# A minibinder against a GatB/YqeY domain-containing protein

The surface covered by the binder on this GatB/YqeY domain-containing protein was mostly helical, with a short stretch of loop. Methionine, leucine, isoleucine and valine side chains lay among lysines and arginines, making it partly nonpolar and partly positively charged.

Target sequence: MTIKQQLIDEMKDAMRNKDKATLTTVRLVIDRVQKKEKELLREISEEEAVQVLQTFKKQIQEEADAFAKAGKLSREAVIIDSLAFIDKFLPQQMSEQEINSIVIRVIEGISGTPNKGAVMKEVMPLVKGKADNKLVNQIVTNLLQL

Starting minibinder, 73 residues: MTVLERFAEIPEEEFPVDGNPGALLHLAEAFFDFAEKKGLEKEPADDEFMKELLEKKRPYFEEKLEEYKKENQ

A model of the two together, with the target as the first chain:
Amino acid sequence: MTIKQQLIDEMKDAMRNKDKATLTTVRLVIDRVQKKEKELLREISEEEAVQVLQTFKKQIQEEADAFAKAGKLSREAVIIDSLAFIDKFLPQQMSEQEINSIVIRVIEGISGTPNKGAVMKEVMPLVKGKADNKLVNQIVTNLLQL
Amino acid sequence: MTVLERFAEIPEEEFPVDGNPGALLHLAEAFFDFAEKKGLEKEPADDEFMKELLEKKRPYFEEKLEEYKKENQ
């Protein structure tokens, strides 16, 4: 299913539920995709659309963090809802618990005393594209200090 | 089904948007505004009611689509 078809399906669902906030998010996503197509002078590929959504997610996550620091929790909550919507179009991200399980399994499989370099070398192929590298690094560090 | 639910069931091929999700969204937002202003949001609708409503409002939707095209050229 293409991202355009997924957007249409989500739009129809939001209409059935009178969910104007979701329709606003749909508009922002469409605007970002169309801006990229104008820059490329061609139709965006599905891989390029995913990259556009990942960039957009990162940007609005930064806005949510700023609103949280300023104590503007209502505005932060709106952005969090938008982030959840965008995640529907992205490859499934691993939870912290899933990453922990992988790291523990890798550590248990290493003969002798595991070190961070050896653990990261074995973990990264297993989580590539599905996890935040910073979070993975933190989990490995934490588990090796136990 | 309500008027809004029936609108959401219309196949996108029936709109003159040529597979452009932005144009379809613009029409959907125009329909939401129309339904809200007319108090139709919770009105039950059958197929004949929807057919007559959409035919009556065709010039409105055509105007909205032209607005979108001008804003996005």

All structures and binding outcomes described here were computed, and none was measured. Each step edited the parent, meaning the best design up to that point.

## Step 1. Asn20Glu

Asn20Glu placed a negative charge in a binder loop. The starting design had no reliable placement on the target, so the asparagine had no known partners. With the edit introduced, predicted affinity fell. The variant could not be placed reliably either, leaving the cause unknown, and the parent was kept.

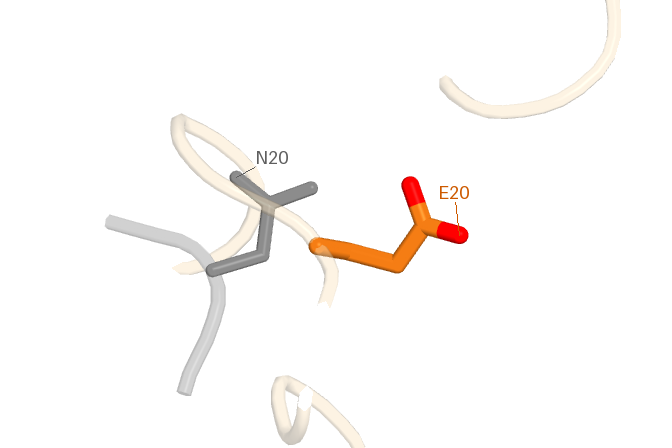
Asn20Glu, with the parent laid onto the variant's pose, the old side chain gray, the new one orange, and no target residue (otherwise blue) near enough to draw. Here and below, any dashes link polar atoms that lie close in one sampled model; the text follows the consensus of the predictions, so the two can differ.

## Step 2. Glu9Trp+Pro21Glu

These edits put an aromatic ring in binder helix 1 and an acid in helix 2, replacing residues whose contacts were undefined. This form was predicted to grip the target less tightly and was dropped. Its position remained uncertain, and the effects of the two edits could not be separated.

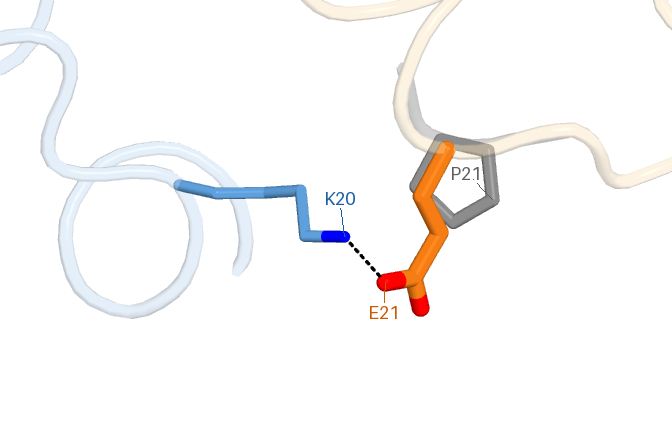
Pro21Glu near target Lys20, with the parent laid onto the variant's pose.

## Step 3. Glu5Trp

Binder Glu5, a helix 1 residue without an assignable partner, became a bulky tryptophan. Binding was expected to weaken if this edit was made, so the parent stood. No dependable interface emerged to explain why.

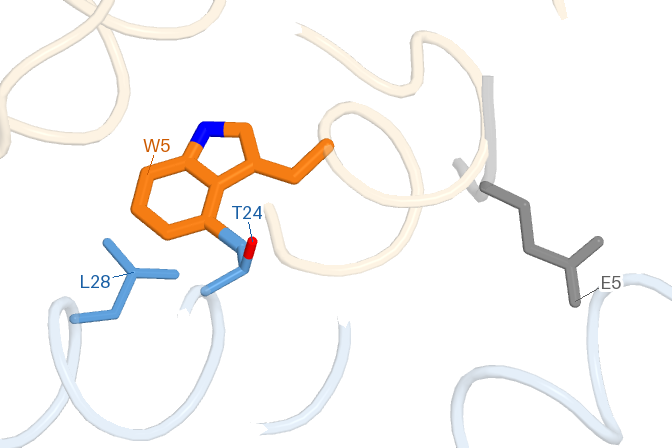
Glu5Trp near target Thr24 and Leu28, with the parent superposed on the variant.

## Step 4. Glu29Asp

Glu29Asp kept the charge of a binder helix 2 residue, whose contacts were unresolved, but shortened it by a methylene group. With the edit in place, computed affinity declined, and glutamate was retained. The placement was too doubtful to link the decline to the shorter reach.

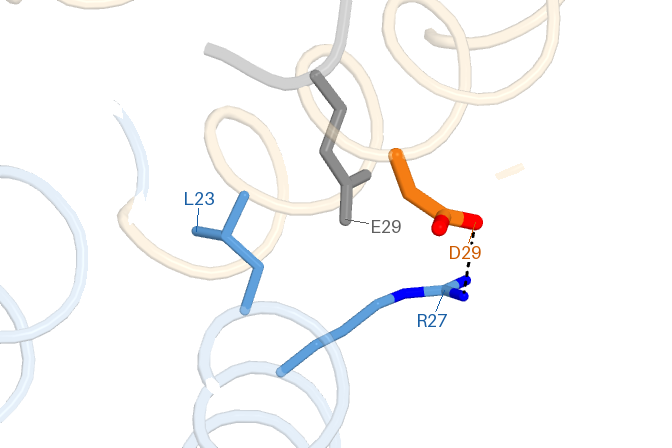
Glu29Asp with target Leu23 and Arg27.

## Step 5. Ala8Gln

In binder helix 1, the small Ala8, which had no established target neighbors, became a longer, polar glutamine. The Ala8Gln form held the target less tightly in the prediction and was set aside. There were no trustworthy contacts from which to infer a reason.

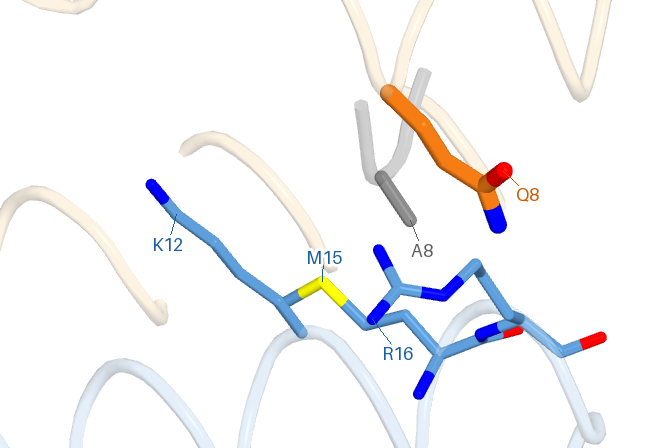
Ala8Gln with target Lys12, Met15 and Arg16.

## Step 6. Glu5Arg

Glu5Arg reversed the charge at binder position 5, where the glutamate's partners were unknown. Introducing it was expected to weaken binding, and the parent stayed. The arginine's role could not be read from the uncertain complex.

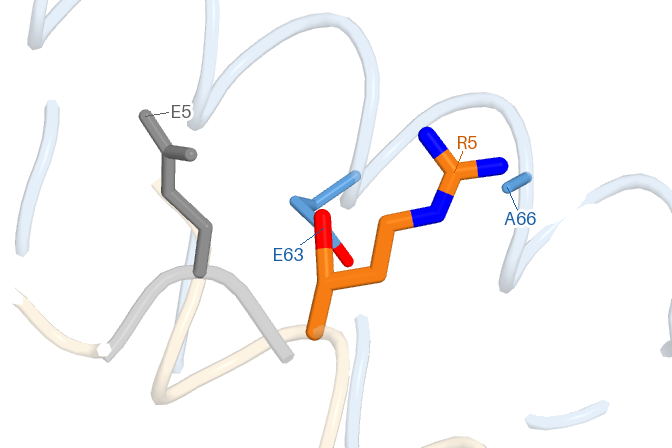
Glu5Arg near target Glu63 and Ala66, with the parent laid onto the variant's pose.

## Step 7. Leu24Phe+Leu25Arg

Adjacent leucines in binder helix 2, neither with defined contacts, became an aromatic and a cationic residue. With both introduced, modelled affinity dropped, and the leucines were kept. Charging a nonpolar stretch of helix may have been costly, but the binding geometry was unsettled and neither edit was tested alone.

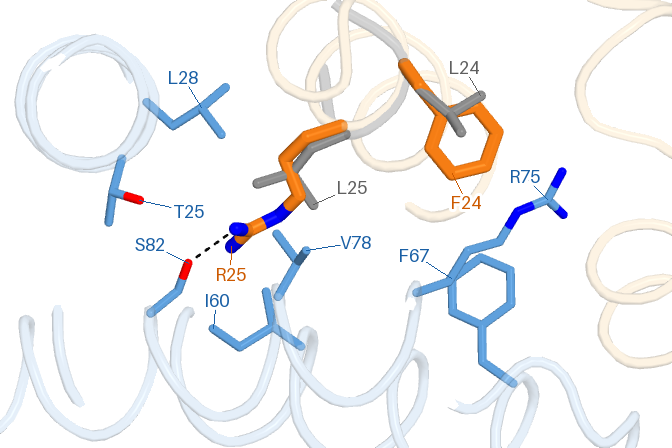
Leu24Phe+Leu25Arg among target residues including Leu28, Ile60, Phe67 and Val78, with the parent superposed on the variant.

## Step 8. Glu5Ile+Glu12Met

Two binder glutamates with undetermined partners, in helix 1 and the following loop, became nonpolar. This form was computed to grip less tightly and was not carried forward. The added hydrophobic surface produced no credible interface, and the loss went unexplained.

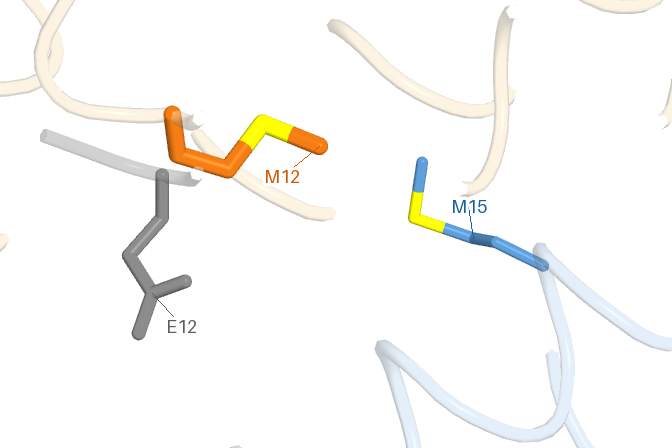
Glu12Met near target Met15, with the parent laid onto the variant's pose.

## Step 9. Glu9Arg

Glu9Arg exchanged an acid for a base in binder helix 1, at a position with no known contacts. Weaker binding was predicted if the exchange was made, so the parent remained. Repulsion from the basic surface was conceivable, but no reliable structure supported that inference.

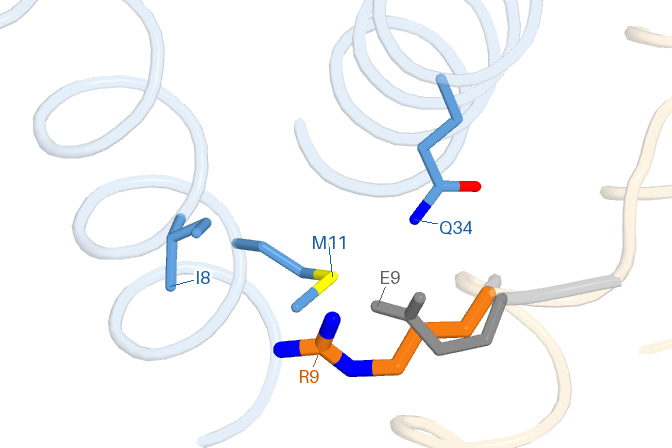
Glu9Arg near target Ile8, Met11 and Gln34, with the parent superposed on the variant.

## Step 10. Glu5Lys

Binder Glu5, still without defined partners, became a flexible, positively charged lysine. With Glu5Lys introduced, predicted affinity fell, and the edit was discarded. Like the other replacements at this position, it left the complex too uncertain to interpret.

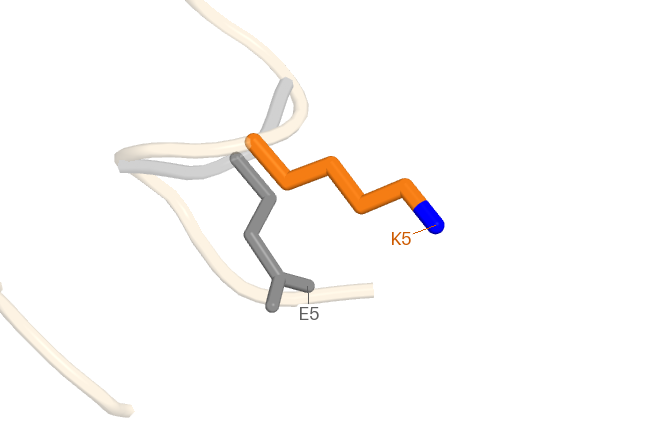
Glu5Lys, with the parent laid onto the variant's pose and no target residue close enough to draw.

## Step 11. Pro21Leu+Ala28Phe

Two compact residues in binder helix 2, both lacking assignable contacts, became larger and more hydrophobic. Being about two turns apart, they shared a face of the helix. The Pro21Leu+Ala28Phe form was predicted to grip the target far more tightly, and it became the parent.

The binder now had a well-defined position. Its Leu21 lay against target Lys4, Leu7, Ile8 and Ile30, while its Phe28 rested on target Met11, Lys12 and Met15. Leucine suits aliphatic neighbors, and flexible methionines can mold around an aromatic ring, so the pair probably anchored the helix by burying nonpolar surface. Removing proline may also have altered the start of the helix. Neither edit could be credited alone.

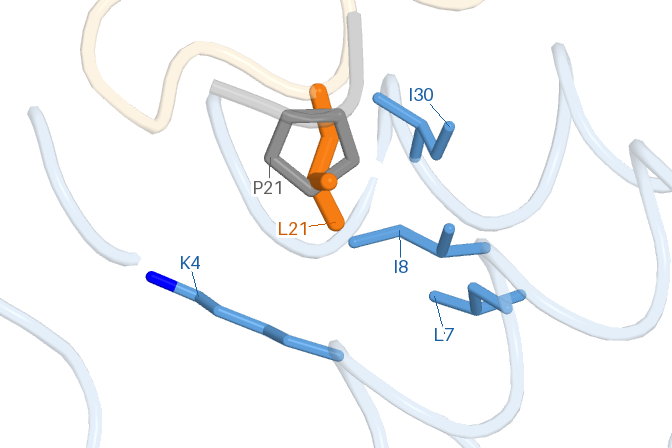
Pro21Leu with target Lys4, Leu7, Ile8 and Ile30.

## Step 12. Phe28Arg

Phe28Arg put a charged side chain in place of the binder ring that touched target Met11, Lys12 and Met15. Binding was expected to weaken greatly if it was introduced, and phenylalanine was retained.

The binder adopted a different pose, in which Arg28 lay against target Glu63 and formed a salt bridge with it, but also approached the like charge of target Arg32. The methionine patch presumably could not compensate for stripping water from a charged group.

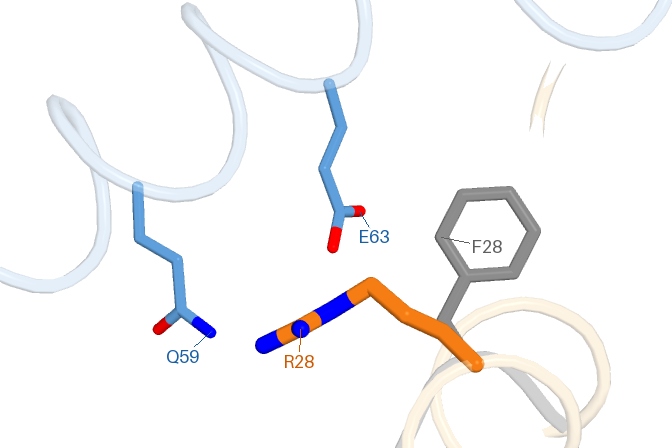
Phe28Arg near target Gln59 and Glu63, with the parent laid onto the variant's pose.

## Step 13. Phe32Glu

One turn further along helix 2, binder Phe32 contacted target Met15, Lys18, Lys20 and Leu23. With Phe32Glu introduced, computed affinity fell sharply, and the parent was kept.

The variant no longer had a dependable placement. Although glutamate could in principle pair with either lysine, the site apparently needed nonpolar cover for the methionine, the leucine and the hydrocarbon stems of the lysines.

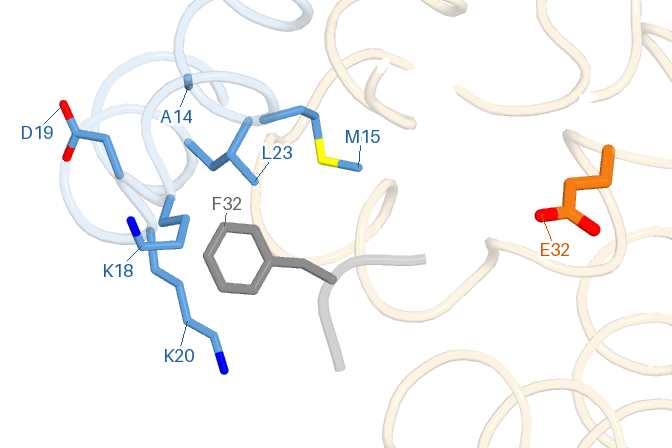
Phe32Glu near target Met15, Lys18, Lys20 and Leu23, with the variant laid onto the parent's pose.

## Step 14. Phe32Tyr

Phe32Tyr added a hydroxyl to the same binder ring, beside target Met15, Lys18, Lys20 and Leu23. This form was modelled as gripping far less tightly and was dropped.

The complex again became ill-defined, so aromatic character alone seemed insufficient. The hydroxyl may have crowded the target loop or been buried without a hydrogen-bond partner. Both replacements were consistent with a close-fitting, nonpolar site.

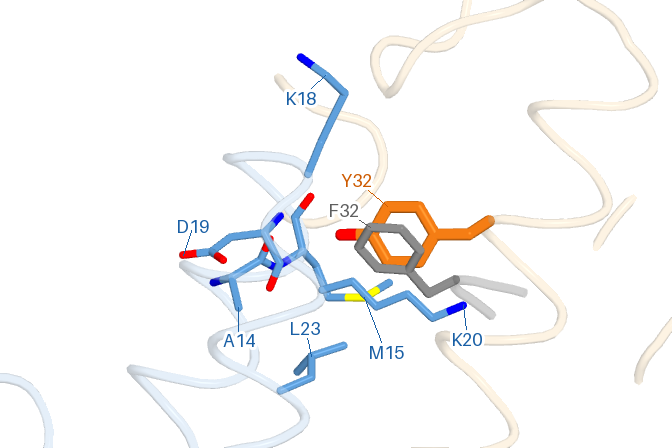
Phe32Tyr near target Ala14, Met15, Lys18, Asp19, Lys20 and Leu23, with the variant superposed on the parent.

## Step 15. Phe7Tyr+Phe31Leu

Binder Phe7 in helix 1 and Phe31 in helix 2 both touched target Met15. The first gained a hydroxyl and the second became a smaller, aliphatic leucine. Making both edits was expected to weaken binding severely, and neither was kept.

No reliable contacts remained. Packing around the methionine, or between the binder's own helices, may have been disturbed, although either edit could have been responsible.

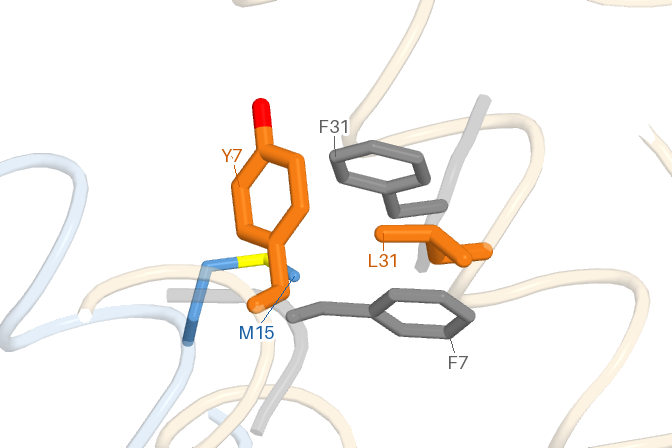
Phe7Tyr+Phe31Leu near target Met15, with the variant laid onto the parent's pose.

## Step 16. Leu25Ile

Binder Leu25, in helix 2, sat among target Met11, Leu23, Val26, Arg27 and Ile30. Leu25Ile preserved its size but moved the branch nearer the backbone. With this edit introduced, predicted affinity rose, and the variant replaced the parent.

Isoleucine touched the same target residues, but contacts changed elsewhere. Binder Glu12 reached target Ile8 and formed a salt bridge with target Lys12, while binder Glu29 met target Leu23. Binder Leu24 and Phe31 lost contact with target Ile8 and Met15, respectively. The altered shape probably let the binder settle into a more favorable seat.

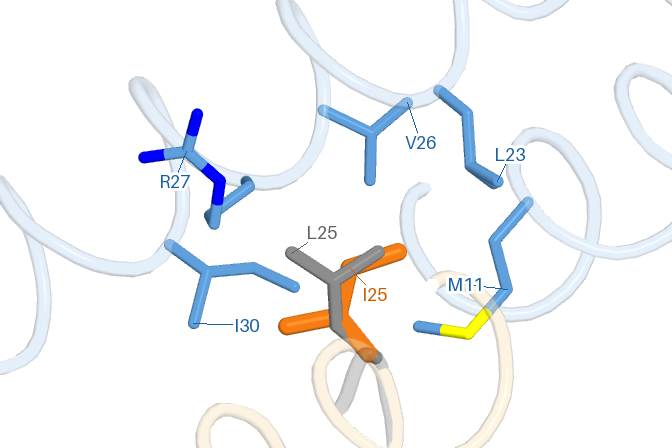
Leu25Ile with target Met11, Leu23, Val26, Arg27 and Ile30.

## What the target wanted from a binder

The best design carried Pro21Leu+Leu25Ile+Ala28Phe. It was predicted to bind far better than the start, through a confidently modelled interface.

Final sequence: MTVLERFAEIPEEEFPVDGNLGALIHLFEAFFDFAEKKGLEKEPADDEFMKELLEKKRPYFEEKLEEYKKENQ

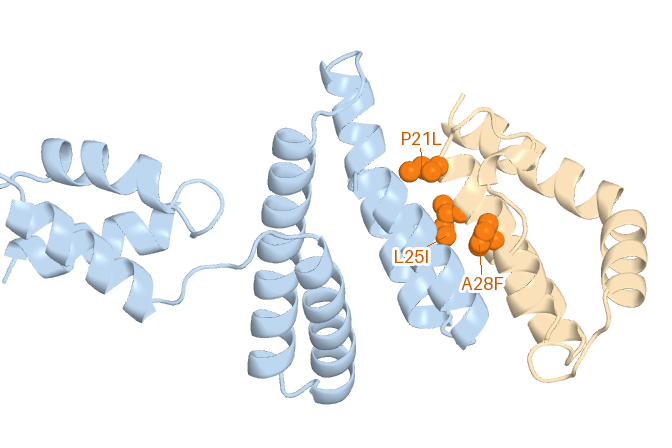
The final complex, with the target pale blue, the binder pale orange and the side chains from Pro21Leu+Leu25Ile+Ala28Phe as orange spheres.

The predictions favored a nonpolar ridge along binder helix 2. Aliphatic Leu21 and Ile25 met the region around target Ile30, with isoleucine preferred to leucine at 25. Binder Phe28 covered target Met11 and Met15, and binder Phe32 extended the cover to target Leu23. From helix 1, binder Leu4 and Phe7 also closed on target Met15.

Polar contacts bordered this ridge. Binder Glu12 paired with target Lys12, binder Glu29 with target Arg27, and binder Asp33 and Glu36 with target Lys20. Binder Asn20 and Tyr68 hydrogen-bonded to target Gln34. These pairs were not tested individually in the defined interface.

The predictions disfavored arginine at binder position 28, glutamate or even tyrosine at 32, and Phe7Tyr+Phe31Leu together. Overall, they favored closely fitted hydrophobic side chains at the center, with acids at the rim facing the target's lysines and arginines.